Designing a nanobody against Competence protein ComEA

The site on Competence protein ComEA from Pelagibaculum spongiae posed a problem of mixed chemistry. Its helices and loops set charged and polar groups among small hydrophobic patches, so a binder had to cover the patches while supplying partners for any polar atoms it buried. Every structure and outcome here was computed, and none rests on measured affinity.

The target sequence, possibly one domain of the protein, was: MATAESSTKSTLAQTAVQAESVIDINQASAEQIADALKGVGLSKAQAIVAYREVHGPFVKAEELIKVKGIGQSTVAKNIQRIQINLQ

The starting nanobody was: QVQLQESGGGLVQAGGSLRLSCAASRSTVSLFTMNWYRQPPGMQRELVATIGIGGTTKYADSVKGRFTISRDRARNTVYLQMNSLKPEDTGVYYCNARRYPSPYGPPEEYWGQGTQVTVSS

Structure prediction before any mutation:
Amino acid sequence: MATAESSTKSTLAQTAVQAESVIDINQASAEQIADALKGVGLSKAQAIVAYREVHGPFVKAEELIKVKGIGQSTVAKNIQRIQINLQ
Amino acid sequence: QVQLQESGGGLVQAGGSLRLSCAASRSTVSLFTMNWYRQPPGMQRELVATIGIGGTTKYADSVKGRFTISRDRARNTVYLQMNSLKPEDTGVYYCNARRYPSPYGPPEEYWGQGTQVTVSS
């Protein structure tokens, strides 16, 4: 009864939260970035990786706009999938 | 293999200053971006400042204007000058060296052991 309901809801909530914070933009490979971010293919993902190699890790998600081909709308639709801080 | 060792942490009153140092064991660290992270009590480790290979610096909004990262390539050492300290700056500060040898593989990354900074009100 209550135990089964609680476990089911908790599992779904944990899954949703983890799915929305899937990748660390400063750790992920170009392929992982392209797989995780909507509207970001391999070419744009390679540009993201090239940017962080030259300029250092991103300090906030909005910095992605400086990468060629990445605009504010792309960042906004992916904001919950982008992790900047490490665990 | 690069080893990083932080120093310069301690207890300081709000408004005060500290200078953290991060000594690297190998000169190959000059090929890496150098980063300072901090972990406040009970919170996630967060990026505070970075200095790129060419010397470009970036800062988290919470520390902009108060903290300055610099590096001494001859001594293989990176510094974090921390001014106008606030209790919110309390945490363990970690030095990090990172580079991306391939866009398709994992980053090559080294961490120090951390140094405690405690800012009292």

Numbering runs sequentially along each chain, without an antibody scheme, and residues belong to the binder unless marked as the target's. At the start, CDR3 lay against target N26, Q27 and nearby helices, CDR1 and CDR2 met the target loop around P57, and the framework covered target L86. Each variant was compared with the parent sequence, the best design up to that point.

P103V/Y104S changed neighbors in CDR3. P103 had rested on target V49 and shared a backbone hydrogen bond with target A30, while Y104 had lain against target E31 and hydrogen-bonded to target Q46. The variant was predicted to impair binding. It could not be placed reliably on the target; losing proline's constraint may have loosened the loop.

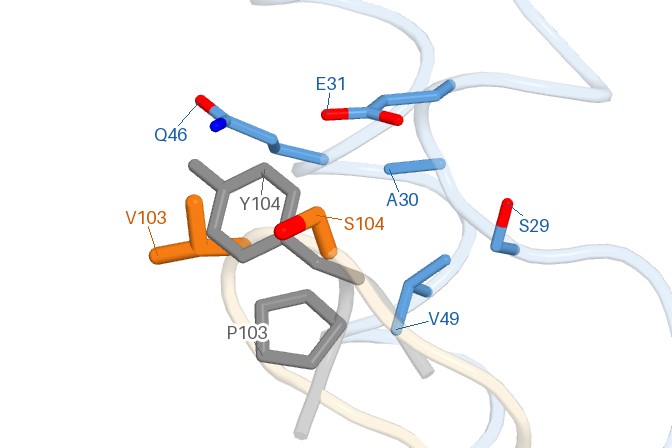
P103V/Y104S near target A30, E31, Q46 and V49, with old side chains gray, new ones orange and target residues blue. Throughout, dashed lines are the polar contacts of just the one model drawn; only those that persist from model to model count as bonds in the text.

T33I/G52L altered CDR1's T33, which had touched target G56, and CDR2's G52, which had grazed target V54. A much weaker binder was expected. Its position was uncertain, and the added bulk may not have fitted so close to the target backbone.

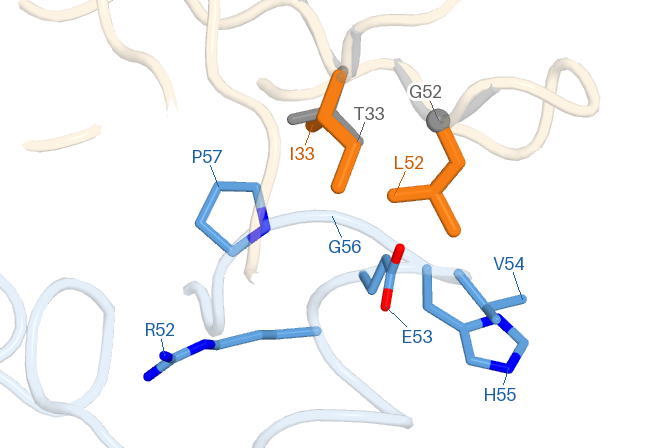
T33I/G52L, overlaid on the parent pose, near target V54, H55 and G56.

T50R/P103K/E109A replaced CDR2's T50, which had leaned on target P57, along with P103 and CDR3's E109, a hydrogen-bond partner of target Q27. These edits were predicted to destabilize the complex severely. No dependable arrangement emerged. Long, charged side chains plausibly suited target P57 and V49 poorly, and alanine could not keep the side-chain hydrogen bond.

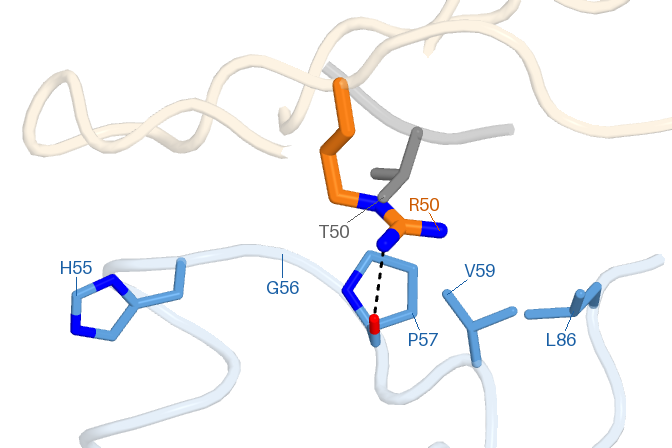
T50R near target H55, G56, P57 and V59.

In Y59F/R98G/P103I, the proline by target V49 changed together with two marginal contacts: CDR2's Y59 had brushed target V59, and CDR3's R98 had skirted target N26, Q27 and P57. The combination was predicted to be strongly deleterious. The binding mode was unresolved, perhaps because adding glycine and removing proline made CDR3 too flexible.

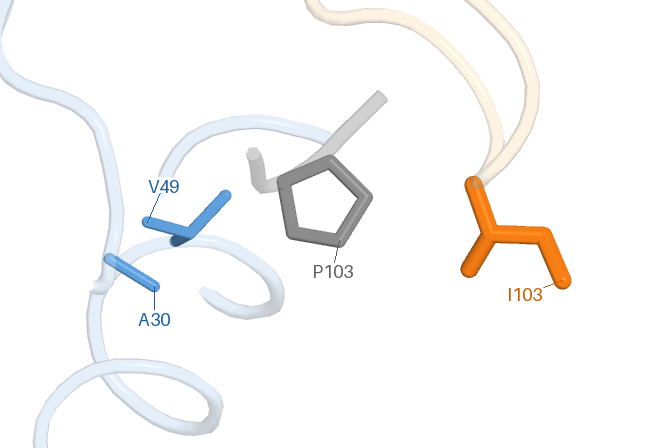
P103I, overlaid on the parent pose, near target A30 and V49.

I53F/K58R lay within CDR2. I53 had only skimmed target E53 and V54. K58 had hydrogen-bonded to the backbone of target H55, G56 and P57, lain against target V59 and formed a salt bridge with target E63. Affinity was expected to fall sharply, and the model gave no trustworthy placement. Arginine kept the charge, but its flat guanidinium may have fitted differently from lysine's compact ammonium group; the larger phenylalanine could also have interfered.

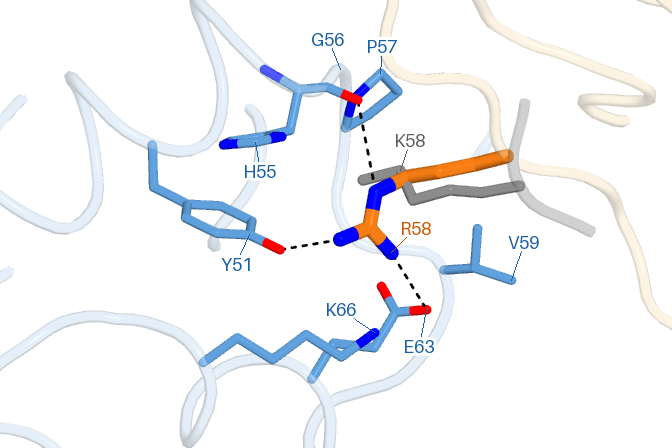
K58R near target H55, G56, P57 and E63.

K58H/P107E exchanged the same lysine and CDR3's P107, which had sat against target Q27. The pair was predicted to impair binding greatly. The orientation remained unclear. Histidine, shorter and mostly neutral, probably could not serve both the target backbone and target E63.

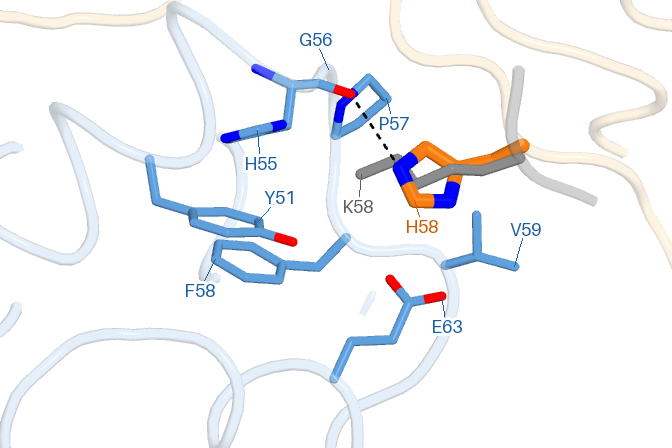
K58H near target H55, G56, P57 and E63.

R98F/P107N/E109D changed the CDR3 residues around target Q27, which R98 had grazed, P107 had pressed against and E109 had hydrogen-bonded to. This variant was expected to be a far weaker binder. No reliable complex was obtained. A phenyl ring may have suited this polar edge poorly, and aspartate offered less reach.

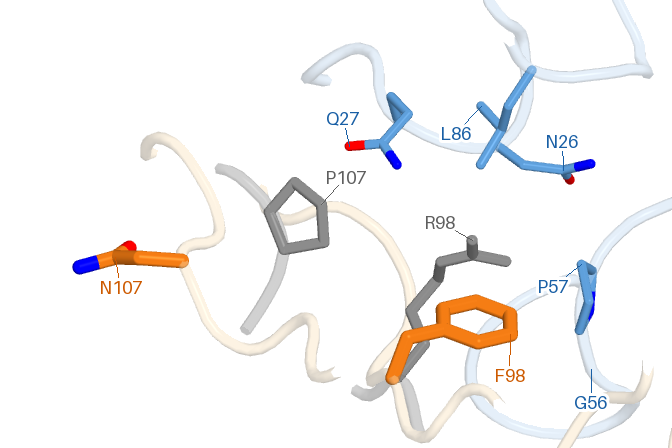
R98F/P107N, overlaid on the parent pose, near target N26, Q27 and P57.

G54L/Y104N replaced CDR2's G54, which had no consistent contact, and the tyrosine that met target E31 and Q46. The variant was predicted to improve binding and became the parent sequence. L54 now lay against target V54, while N104 only brushed target S29, A30 and E31. The new hydrophobic contact was a plausible source of the gain, although neither edit was tested alone.

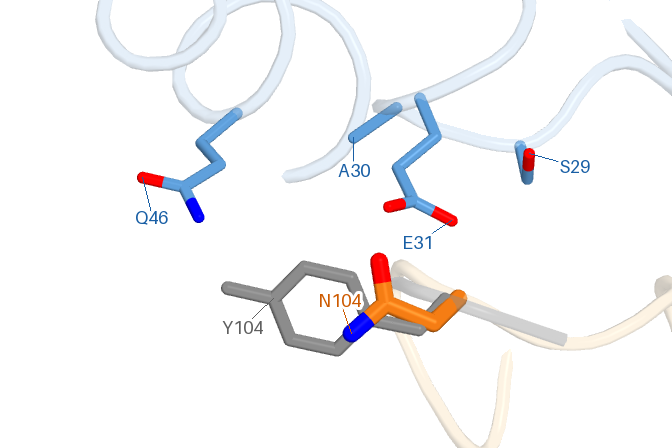
Y104N near target S29, A30, E31 and Q46.

T50L/K58N altered the threonine on target P57 and the lysine linking the target loop to target E63. A large loss of affinity was expected. The binder had no well-defined position, conceivably because asparagine lacked lysine's length and charge, or because leucine crowded the loop.

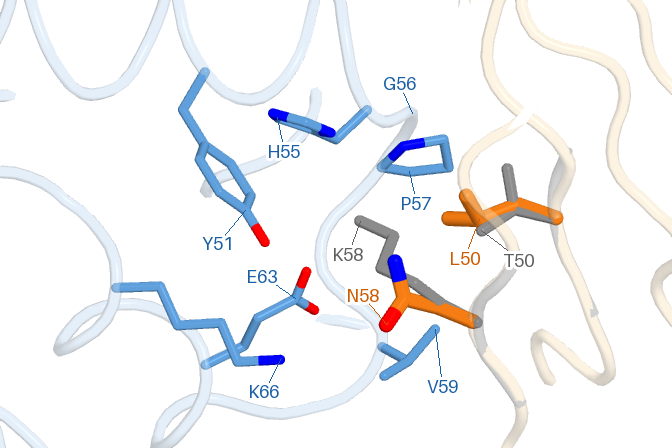
T50L/K58N, overlaid on the parent pose, near target H55, P57 and E63.

T33K/R98I/Y100E changed T33 on target G56, the lightly engaged R98, and CDR3's Y100. That tyrosine had hydrogen-bonded to the backbone of target N26 and lain against target N26, R52 and E53. The edits were predicted to destabilize the complex substantially. Contacts could not be assigned, but a glutamate near target E53 may have been repelled.

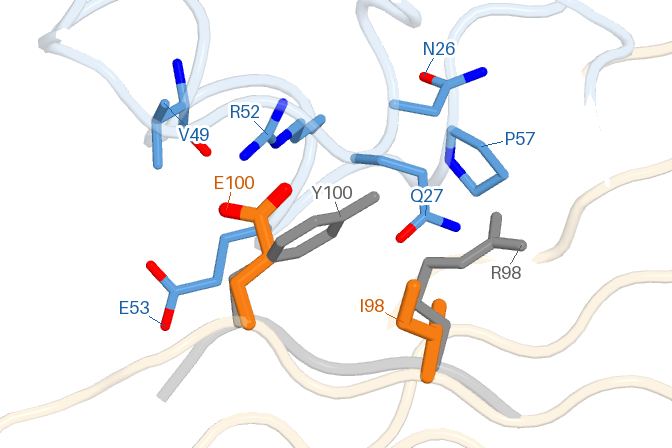
R98I/Y100E, overlaid on the parent pose, near target N26, R52 and E53.

N35S/P103E/P107A shortened CDR1's N35, which had touched target P57, and removed the prolines against target V49 and Q27. The result was predicted to be highly deleterious. With no credible placement, the cause was uncertain; CDR3 may have lost its shape without those prolines.

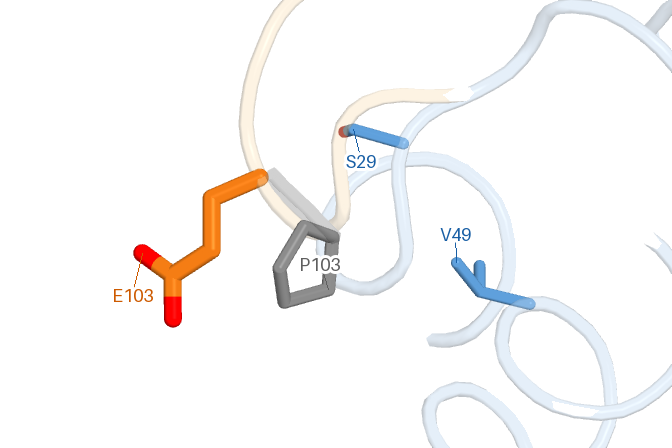
P103E near target S29 and V49.

N104T/P107I replaced the asparagine skimming target S29, A30 and E31 and the proline on target Q27. Binding was predicted to be impaired. T104 grazed only target E31, and I107 still met target Q27. Such small contact changes explained little, though both new residues were beta-branched and may have shifted the loop.

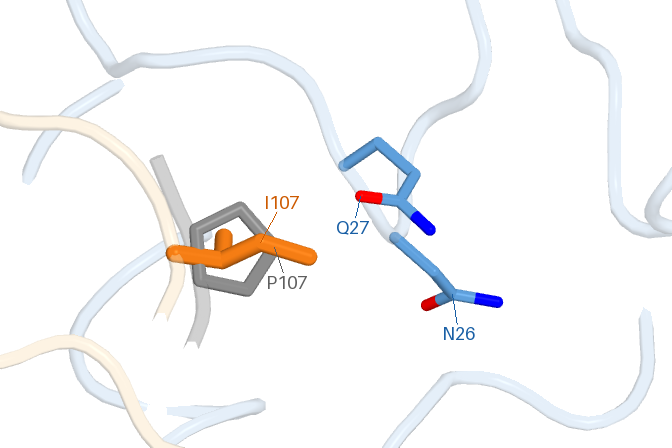
P107I near target N26 and Q27.

V29F/Y100N/E109N changed CDR1's V29, which had no persistent contact, Y100 against target N26, R52 and E53, and E109 at target Q27. This set was predicted to stabilize the complex and was carried forward. F29 still made no regular contact, and N109 kept the hydrogen bond to target Q27. N100 touched target V49, hydrogen-bonded to target R52 and made a backbone hydrogen bond with target E53, while T50 eased off target P57. R98 now lay against target N26 and hydrogen-bonded to its backbone, despite approaching the like charge of target R52. Removing the tyrosine ring had apparently let arginine take its place at target N26.

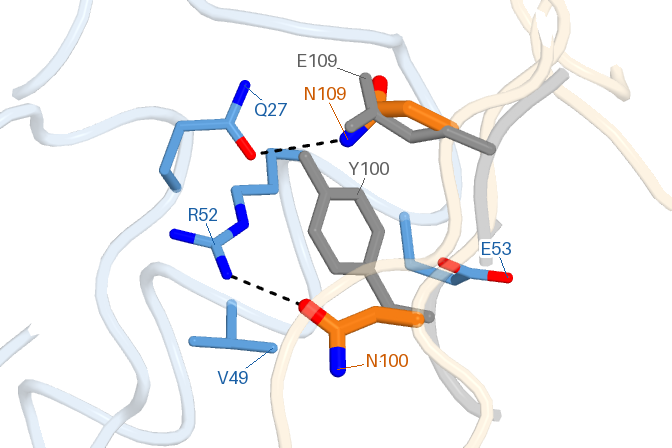
Y100N/E109N, with the earlier binder overlaid on the new pose, near target Q27, V49, R52 and E53.

N100Y/N109E reversed the edits facing target R52, E53 and Q27 while keeping F29. The reversal was expected to reduce affinity. Y100 reclaimed the backbone of target N26, R98 lost its hold there, and E109 still hydrogen-bonded to target Q27. The asparagines were therefore favored as a pair, consistent with Y100 and R98 competing for the same spot.

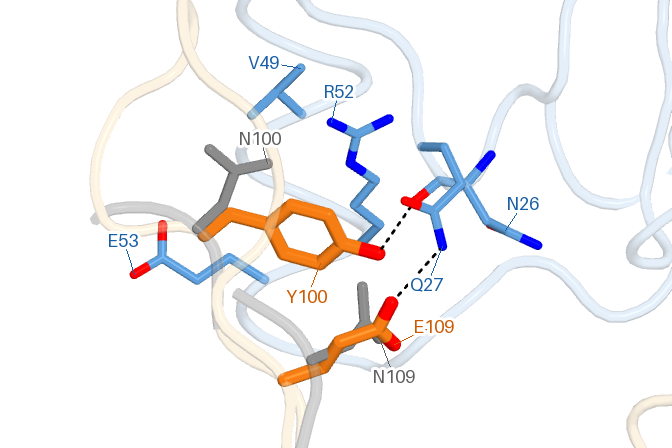
N100Y/N109E near target N26, Q27, R52 and E53.

L54Y/Y59R/R98I replaced L54 on target V54, Y59 at the edge of target V59, and R98, now bonded to target N26 and resting on target P57. The variant was predicted to impair binding severely and could not be positioned with any certainty. Isoleucine could not supply arginine's side-chain hydrogen bond, though the CDR2 edits may also have contributed.

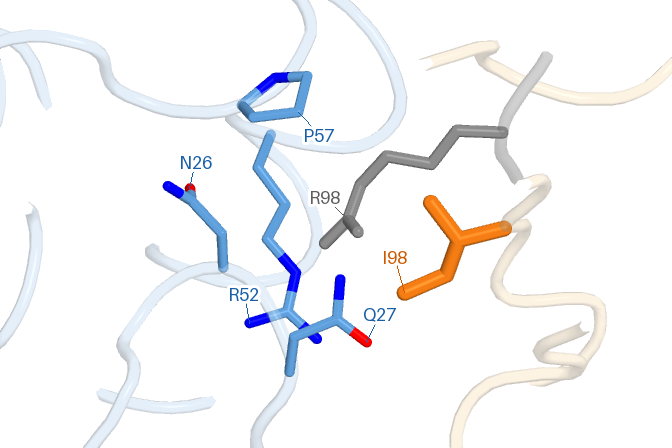
R98I near target N26, Q27, R52 and P57.

T50L/K58W changed T50, by now only skirting the target loop around P57, and the lysine bonded to that loop and target E63. A much weaker binder was expected. The geometry was unresolved; tryptophan could not form the salt bridge and was probably too bulky there.

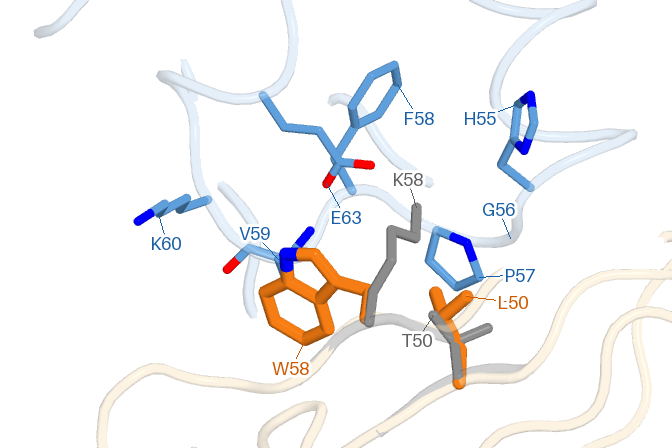
T50L/K58W, overlaid on the parent pose, near target H55, P57 and E63.

S30G/S102L altered serines in CDR1 and CDR3, neither in regular contact with the target. The edits were predicted to be beneficial, and the variant became the parent sequence. Neither new residue engaged the target. N100 lost its contact with target V49 and its hydrogen bond to target R52, and P103 lost its backbone bond to target A30. The contacts did not explain the gain, which may have reflected loop conformation.

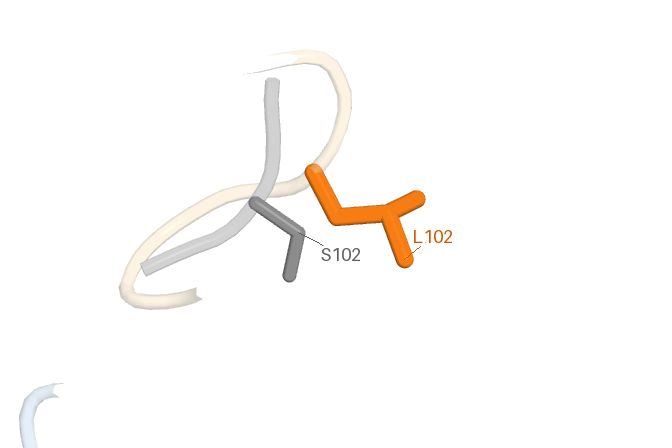
S102L, with no target residue close enough to be drawn.

K58R/G105N changed the lysine at the target loop and target E63, and CDR3's G105, whose backbone had hydrogen-bonded to target R52. The pair was predicted to destabilize the complex markedly. R58 kept the hydrogen bonds to the target backbone and the salt bridge, but no longer lay against target H55. N105 made no consistent contact. T56 lost a hydrogen bond to target H55, and P107 and N109 disengaged from target Q27, although N100 regained a backbone bond with target E53. Replacing glycine may have distorted CDR3, so arginine could not be blamed alone.

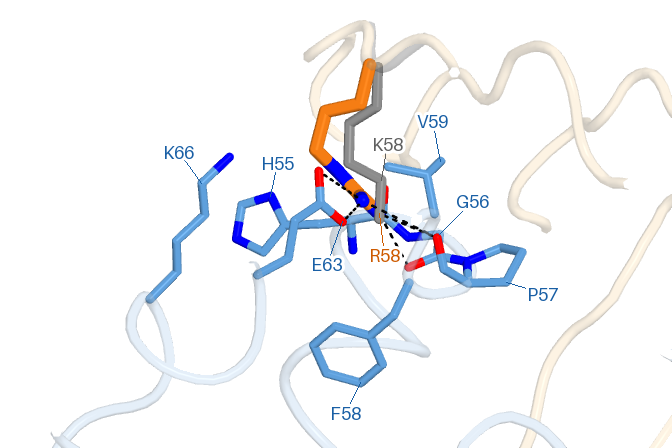
K58R near target H55, G56, P57 and E63.

N100Y/N104S replaced N100, which had rested on target E53, and N104, which by now lay against target A30 and Q46 and shared a backbone hydrogen bond with target A30. Affinity was expected to drop considerably. Y100 again bonded to the backbone of target N26, R98 no longer lay against that residue, and S104 merely brushed target S29. I53 gained contact with target V54, but this apparently did not offset the losses in CDR3.

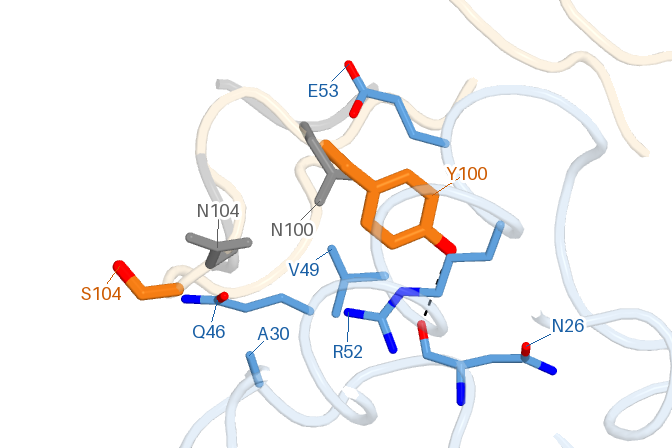
N100Y/N104S near target N26, A30, Q46, R52 and E53.

The best design overall carried V29F/S30G/G54L/Y100N/S102L/Y104N/E109N. It was expected to be a much stronger binder than the starting nanobody, although its interface was modelled with only moderate confidence.

Its sequence was: QVQLQESGGGLVQAGGSLRLSCAASRSTFGLFTMNWYRQPPGMQRELVATIGILGTTKYADSVKGRFTISRDRARNTVYLQMNSLKPEDTGVYYCNARRNPLPNGPPENYWGQGTQVTVSS

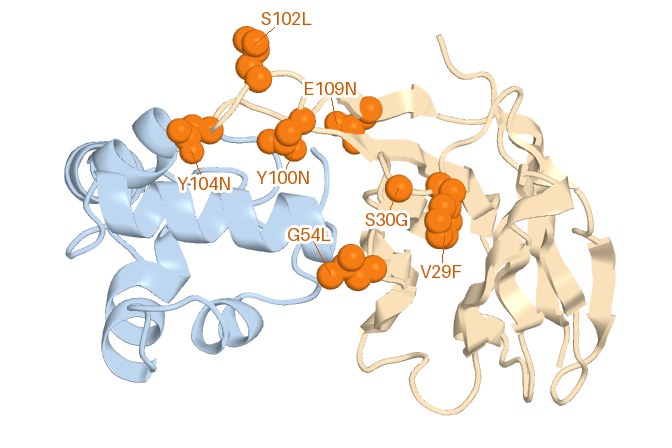
The final complex, with the target pale blue, the binder pale orange and side chains differing from the start shown as orange spheres.

Because edits always came in groups, the preferences at single positions remained inferences. At the target loop from H55 to P57, the predictions favored K58, whose long, positively charged side chain reached both the backbone and target E63. They favored hydrophobic L54 on target V54 and the modestly sized T33, N35 and T50 around the loop. The framework contacts went untested: L47 covered target P57 and V59, Y37, R45 and W111 covered target L86, and D61 paired with target K60.

In CDR3, the predictions favored R98 at the backbone of target N26, with compact, polar N100 leaving it room. They also favored N104 at target A30 and Q46, glycine at 105 beside target R52, and P107 with the hydrogen-bonding N109 at target Q27. They argued against replacing K58, R98 or either of the prolines at 103 and 107, against adding bulk at 33, 50 or 52, and against restoring tyrosine at 100.